# Fitting a nanobody to a DUF1292 domain-containing protein

This site on the DUF1292 domain-containing protein of *Negativicoccus succinicivorans* mixes oily side chains with charged and polar ones across a helix and nearby strands. A binder must cover the hydrophobic surface without burying polar groups that lack partners.

Target sequence: MNDTEVKERLAELGVVETEAEDEVLLVQDFADGRYAVITDSEGRAPETFAEELYWTLYADDGEFLWTVTIQDGAALADLLAAGAGDEDLITRMSDLRAKNTEEFLNRQ

Starting nanobody (VHH): QVQLQESGGGLVQPGGSLRLSCAASGFDISTNDMYWVRQAPEKGLEWVSTIIFDTDKTYYKESVKGRFTVSRDNAKNTLYLQMNSLKPEDAAQYYCATGSLIGGKIYLSYRGQGTQVTVSS

In silico complex, binder last:
Amino acid sequence: MNDTEVKERLAELGVVETEAEDEVLLVQDFADGRYAVITDSEGRAPETFAEELYWTLYADDGEFLWTVTIQDGAALADLLAAGAGDEDLITRMSDLRAKNTEEFLNRQ
Amino acid sequence: QVQLQESGGGLVQPGGSLRLSCAASGFDISTNDMYWVRQAPEKGLEWVSTIIFDTDKTYYKESVKGRFTVSRDNAKNTLYLQMNSLKPEDAAQYYCATGSLIGGKIYLSYRGQGTQVTVSS
């Protein structure tokens, strides 16, 4: 799946491009007012979806909650497509975050 | 406003014990992975321990495993580090922090001012 196909699929799954000053952000809103921002490793909109992406959850007032590393844009789209609503998706993202962190810490 | 305040450091003899506390405000430790890190003079930050917020699983640097115990009291929004059998190499400024794994690295988002642990006879 190329970058154009991934962007189209993410848009169909509710990921919205939002302009903020001199940048475009990829944002996903949830019904309870929380939102996620999808970035590259520098915290900016990804220039490619073939590399690692970062899905960061924020509270409705903008407070940082946590972030999870996603393998690439296709994996992100698959995660979004498999959800059975906001709570299910956020739980699965948190489970992935914990698994990734625990695997890293076990190698230290 | 997010704040982390470490306390409980001090001077102890080798083999002694200390309990560090980290009082958090402005965010909820029950929804954040919490870290203890330390820094000895002329050295970089060294990871010590982590508690995973959604599983309460704990992880330790090998050199402190079995001697240190991380814990938290979510109702008090406070993180603890029980340090037993202290050694001279444990002497450092200890910090609590929030952090995330990004691109194979742990990035600390908030960190307190630290508390000093000194181990000498």

All structures and binding outcomes here are computed predictions, not measurements. Residues are numbered sequentially along each chain, rather than by an antibody scheme. Each variant is built from and compared with the template, the best design so far.

## 1. L101V

Problem: Binder L101, in CDR3, rests against target N100 and F104. What does a shorter side chain do?

Solution: The modelled interaction gets stronger, and L101V enters the template. Valine keeps target F104 and trades N100 for T101 and L105, suggesting that its compact shape fits the helix better.

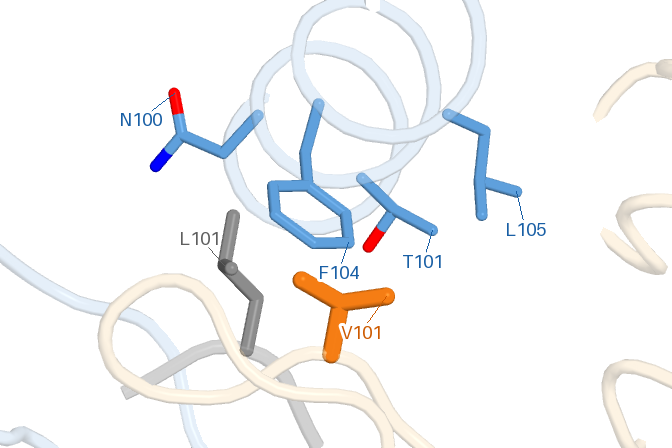
L101V beside target N100, T101, F104 and L105, with the old side chain gray, the new one orange and target residues blue. Throughout, dashed lines are the polar contacts of just the one model drawn; the description keeps to bonds found in a majority of the models.

## 2. V101L + G103R + K105T

Problem: In CDR3, V101 contacts target T101, F104 and L105, G103 grazes target Y54 and T69, and K105 brushes target F104. What follows from changing all three?

Solution: The modelled interaction becomes much weaker, with no reliable placement of the binder. Leucine merely restores the starting residue, so bulky arginine in place of glycine, or K105T, probably adds to the damage.

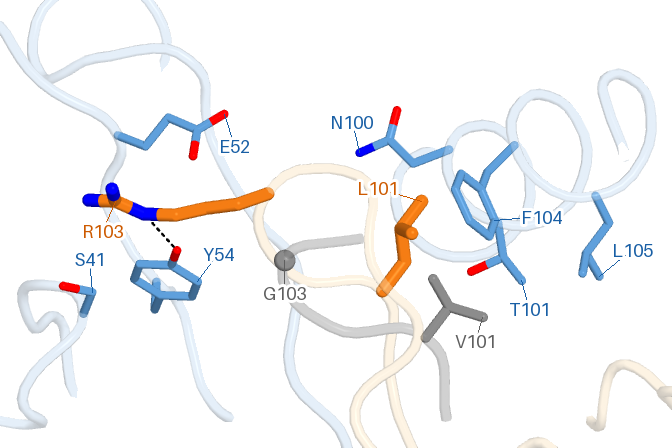
V101L and G103R with target Y54, T101, F104 and L105.

## 3. Y59F + V101D + I102Y

Problem: Y59 in CDR2 hydrogen-bonds to target E102 and contacts L105 and N106. Binder V101 meets the helix, and I102 lies against target Y54 and T67. How do these replacements fare?

Solution: Predicted binding is far weaker, and the pose is uncertain. Aspartate beside hydrophobic target F104 and L105 is a plausible cause, though the other changes may contribute.

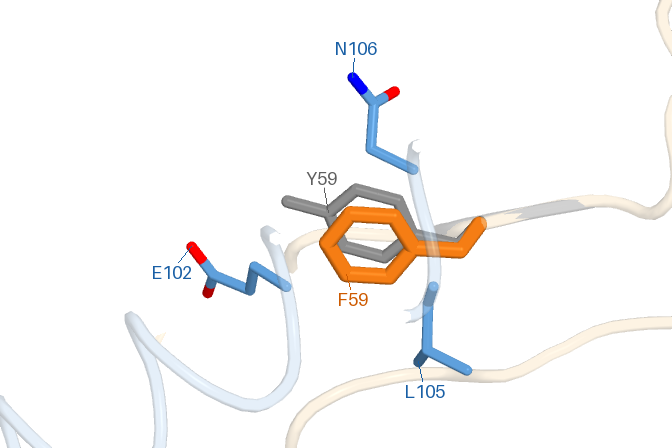
Y59F with target E102, L105 and N106, the variant laid onto the template's pose.

## 4. F53Y + Y59W + I102V

Problem: F53 in CDR2 leans on target R97, Y59 spans target E102, L105 and N106, and I102 meets target Y54 and T67. What happens when both aromatics grow and isoleucine shrinks?

Solution: The modelled interaction gets weaker. Binder Y53 hydrogen-bonds to target S94, W59 bonds to target N106 instead of E102, V102 keeps isoleucine's partners, and S109 reaches target F64. These contacts do not clearly explain the decline.

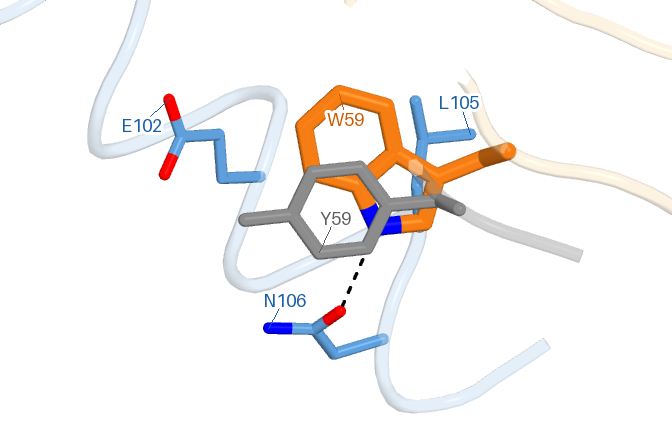
Y59W with target E102, L105 and N106.

## 5. D54V + Y59K + V101L

Problem: D54 in CDR2 forms a salt bridge with target R97, hydrogen-bonds to S94, touches A98 and sits near like-charged D95. Binder Y59 and V101 lie farther along that helix. Does this combination help?

Solution: It weakens the modelled interaction. Binder K59 gains a salt bridge with target E102, but V54 retains only target A98, and F53 leaves target R97. Leucine at binder position 101 is already less favored, so the other changes' effects remain unclear.

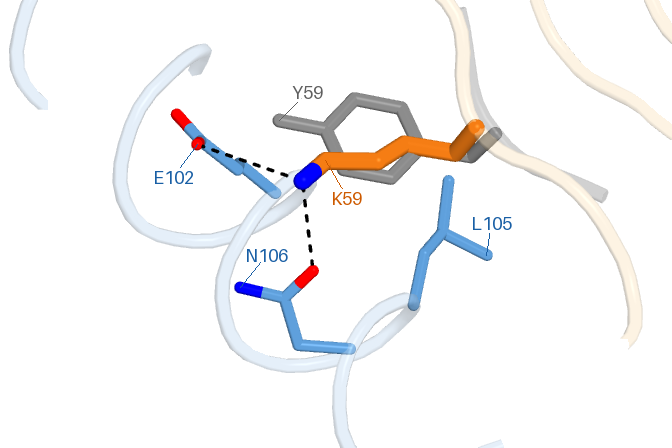
Y59K with target E102, L105 and N106.

## 6. S100H

Problem: S100 in CDR3 has no lasting contact with the target. What does histidine's larger, polar ring bring?

Solution: A weaker modelled interaction results. Histidine reaches target F64, but in this template, accommodating the ring may cost more than the contact returns.

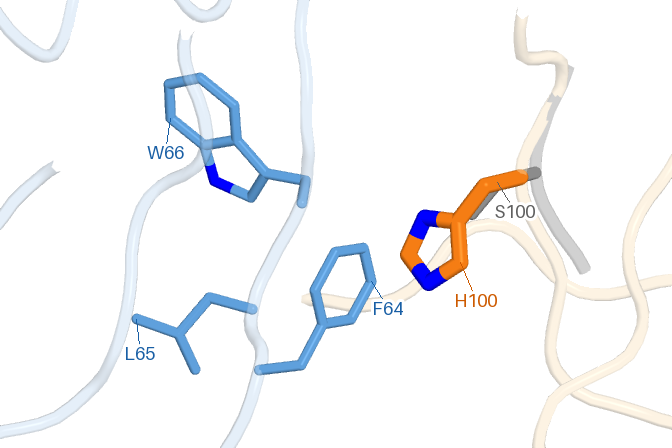
S100H with target F64, L65 and W66.

## 7. G103Q

Problem: Binder G103 only skims target Y54 and T69. What if it gains a glutamine side chain?

Solution: The modelled interaction weakens sharply, leaving no dependable pose. This lone change suggests that CDR3 needs glycine's small size or backbone freedom here, which could also explain variant 2.

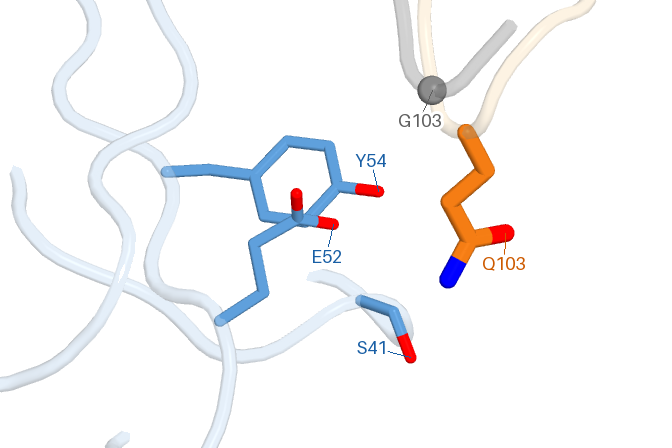
G103Q with target S41, E52 and Y54.

## 8. D54I + T55V + Y59F

Problem: Binder D54 pairs with target R97 and S94, while T55 and Y59 both hydrogen-bond to target E102. How does a more hydrophobic CDR2 perform?

Solution: Predicted binding becomes much weaker, and no trustworthy arrangement emerges. Removing these polar groups together probably leaves the helix's charged residues short of partners.

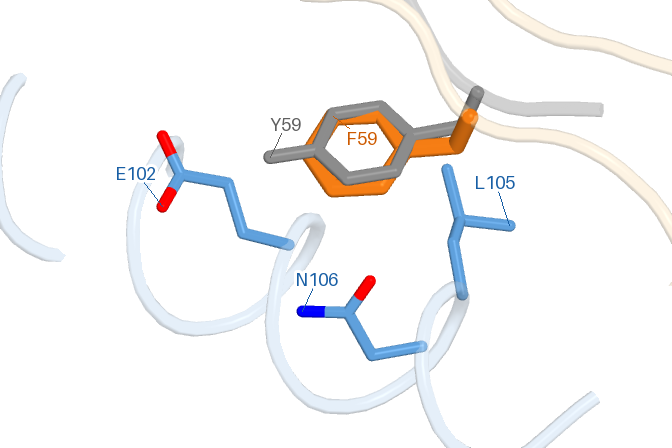
Y59F with target E102, L105 and N106.

## 9. I52L + F53L + D54E

Problem: In CDR2, I52 contacts target T101 and E102, while F53 and D54 both engage target R97. Is preserving hydrophobicity and charge enough?

Solution: No, the modelled interaction gets weaker. Binder L52 keeps only target E102, L53 still meets target R97, and E54 has no stable partner. Shape and reach appear to matter alongside chemical class.

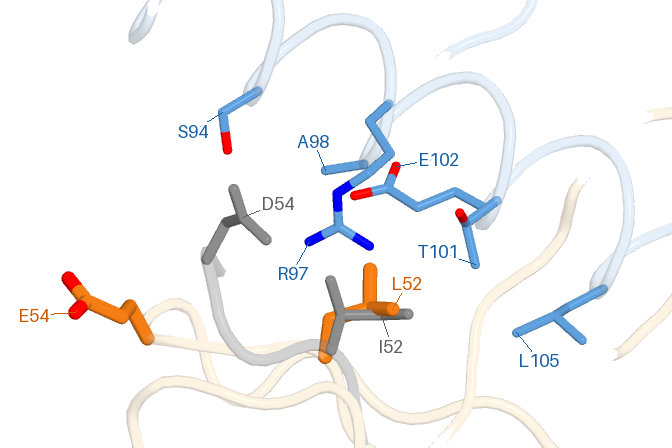
I52L and D54E with target S94, R97, T101 and E102.

## 10. F53Y + Y59Q + V101L

Problem: Binder F53 touches target R97, Y59 covers target E102, L105 and N106, and V101 meets target T101, F104 and L105. What comes of altering these helix contacts?

Solution: The modelled interaction is far weaker, with the binder's position unresolved. F53Y and V101L each allow a defined pose in earlier variants, so suspicion falls on Y59Q or the combination.

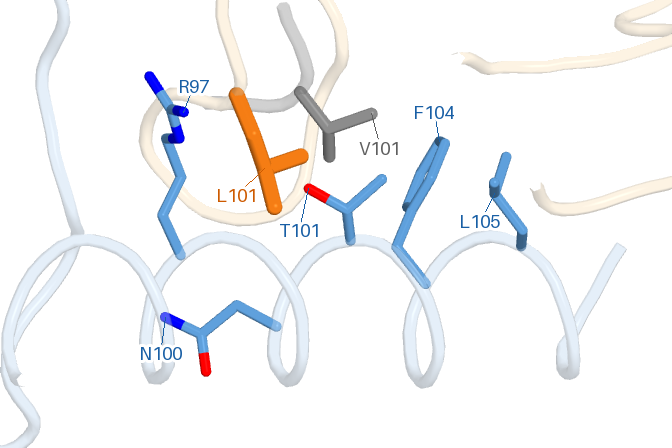
V101L with target N100, T101, F104 and L105.

## 11. I52Y + D54S + G103R

Problem: Binder I52 sits against target T101 and E102, D54 pairs with target R97, and G103 grazes target Y54 and T69. What do two larger side chains and one fewer acid do?

Solution: They greatly weaken the modelled interaction, and no credible pose remains. Losing glycine could suffice, as variant 7 suggests, so little can be concluded about the CDR2 changes.

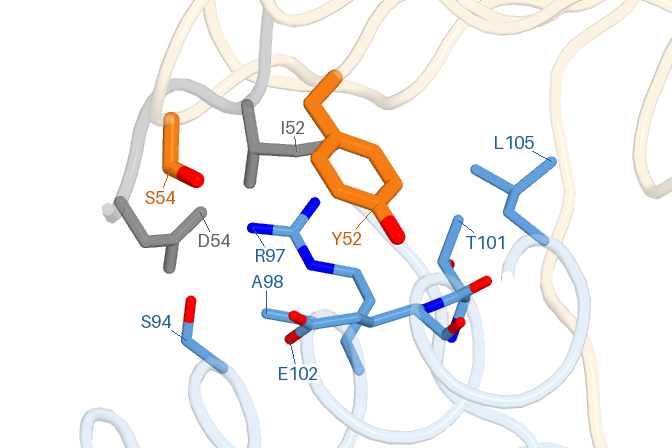
I52Y and D54S with target S94, R97, T101 and E102.

## 12. F53T

Problem: The ring of binder F53 lies against target R97. Can small, polar threonine take its place?

Solution: The modelled interaction weakens. Threonine hardly reaches target R97, and neighboring binder D54 loses its bonds to target S94 and R97. The ring may both cover arginine and steady the loop.

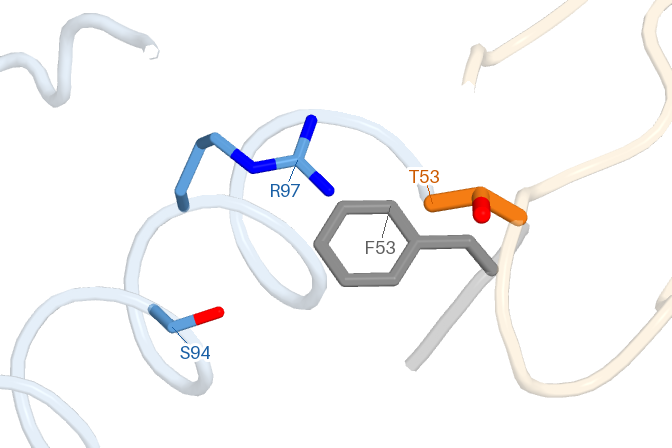
F53T with target S94 and R97.

## 13. I102F + Y107K + S109G

Problem: In CDR3, I102 contacts target Y54 and T67, while Y107 and S109 lack persistent partners. How does this trio of changes fare?

Solution: The modelled interaction grows stronger, and this variant becomes the template. Binder F102 adds target S41 and G43, while K107 meets target F64 and G109 brushes it. Unchanged binder S100 now contacts target F64 and W66 and hydrogen-bonds to the T67 backbone, although binder D54 loses its bond to target S94. Broader strand coverage probably helps, but no single change can claim the gain.

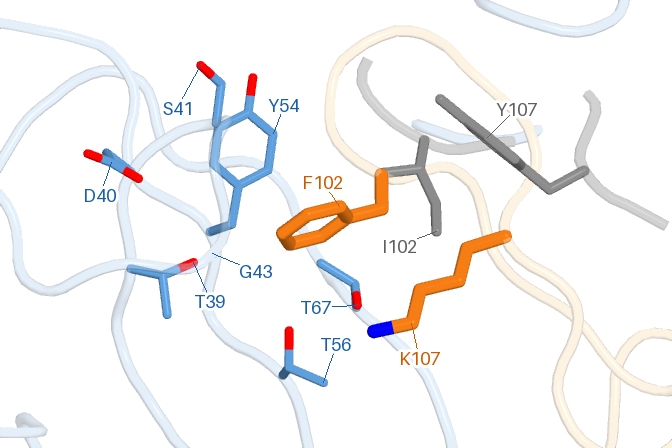
I102F and Y107K with target S41, G43, Y54 and T67.

## 14. D54Y + S100Q + F102Q

Problem: Binder D54 retains its salt bridge with target R97, S100 engages target F64, W66 and T67, and F102 covers target S41, G43, Y54 and T67. What do a tyrosine and two glutamines offer?

Solution: Predicted binding gets weaker. Binder Y54 and Q100 make only glancing contacts, Q102 keeps just target Y54, and K107 leaves target F64. Reduced strand coverage is a likely reason.

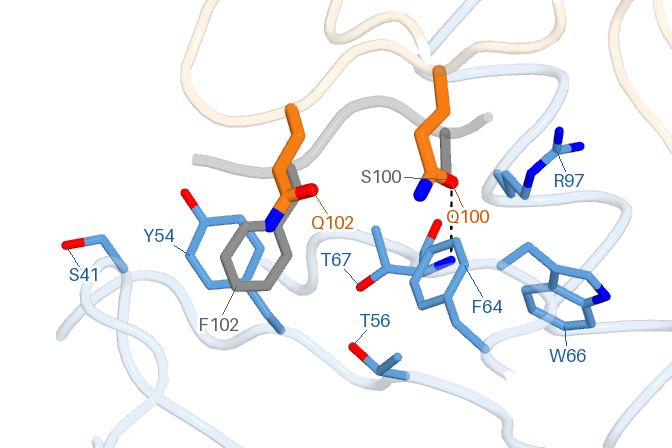
F102Q and S100Q with target Y54, F64, W66 and T67.

## 15. T31I + D54F + S100H

Problem: T31 in CDR1 has no regular partner, binder D54 pairs with target R97 near D95, and binder S100 contacts target F64, W66 and the T67 backbone. What happens when all three grow?

Solution: The modelled interaction becomes much stronger, and all three changes join the template. The pose shifts. Binder I31 contacts target L65 and W66, and its backbone hydrogen-bonds to target R97. Binder H100 lies against target Y54, T67, V68 and T69, bonding to T69's backbone and side chain. Binder F54 has no settled contact.

Elsewhere, binder F27 gains target F64, and N32 and D33 hydrogen-bond to the target's L65 backbone and T101, respectively. Salt bridges to target R97 and E102 disappear. Since S100H alone is unfavorable in variant 6, histidine's fit probably depends on the surrounding changes and the new pose.

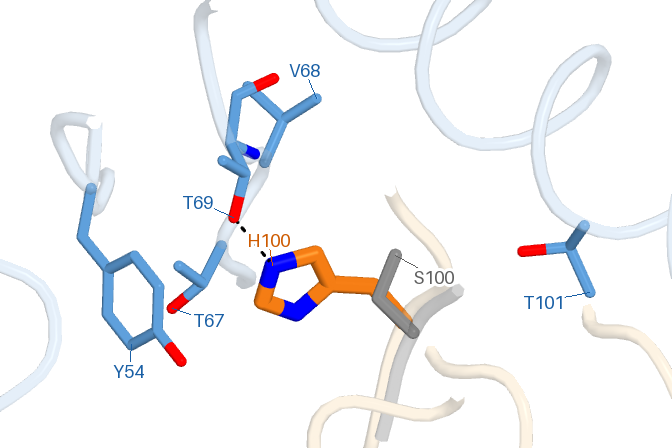
S100H with target Y54, T67, V68 and T69, the old binder laid onto the new pose.

## 16. Y110F

Problem: Y110 in CDR3 rests on target F64. Does removing its hydroxyl matter?

Solution: The modelled interaction is essentially unchanged, and the template keeps tyrosine. Phenylalanine also contacts target F64, suggesting that the ring does the work.

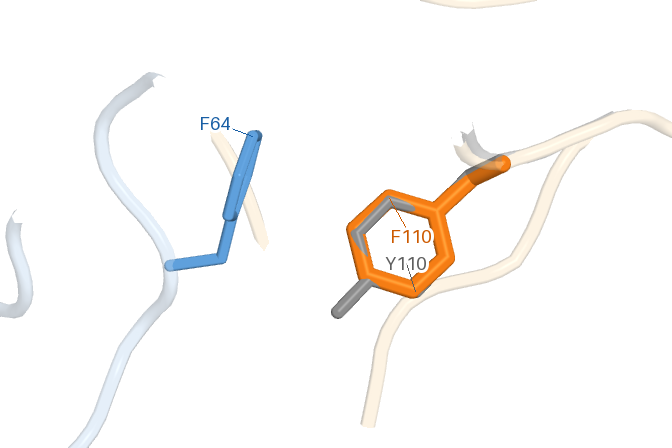
Y110F with target F64.

## What the predictions favor

The best design is variant 15, carrying T31I + D54F + S100H + L101V + I102F + Y107K + S109G relative to the start. Its predicted interaction is much stronger than the starting nanobody's, and its interface is confidently modelled.

Final sequence: QVQLQESGGGLVQPGGSLRLSCAASGFDISINDMYWVRQAPEKGLEWVSTIIFFTDKTYYKESVKGRFTVSRDNAKNTLYLQMNSLKPEDAAQYYCATGHVFGGKIKLGYRGQGTQVTVSS

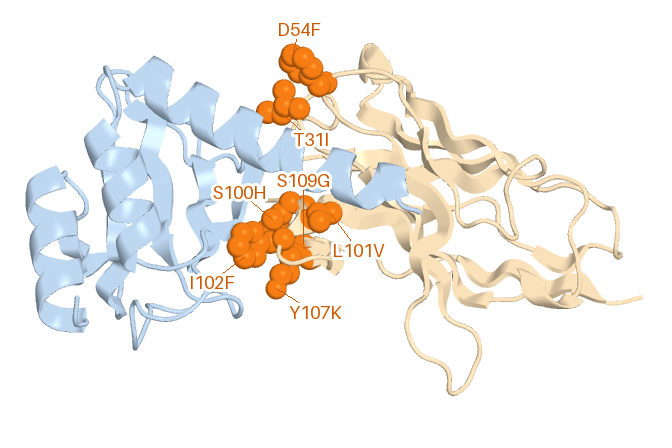
The whole final complex, with the target pale blue, the binder pale orange and side chains that differ from the start as orange spheres.

Along the target's strands, the predictions favor hydrophobic coverage combined with backbone hydrogen bonds. Binder V2, F27 and Y110 gather around target F64, I31 covers target L65 and W66, and polar N32 and H100 bond to the target backbone. In the final pose, aromatic binder F102 meets target E52, T69, I70 and Q71, while positive K107 pairs with target E52.

Along the helix, they favor compact, hydrophobic binder V101 beside target F104, aromatic F53 against target R97, and Y59, with its ring and hydroxyl, at target L105 and N106. Binder W47, T50 and I106 also cover the target's F104 and L105 patch.

The predictions argue against replacing binder G103, lengthening V101 to leucine or shrinking F53 to threonine. Combinations that put an acid at binder position 101 or strip several polar groups from CDR2 also fare poorly. Individual salt bridges appear dispensable when the pose supplies broader packing and other hydrogen bonds.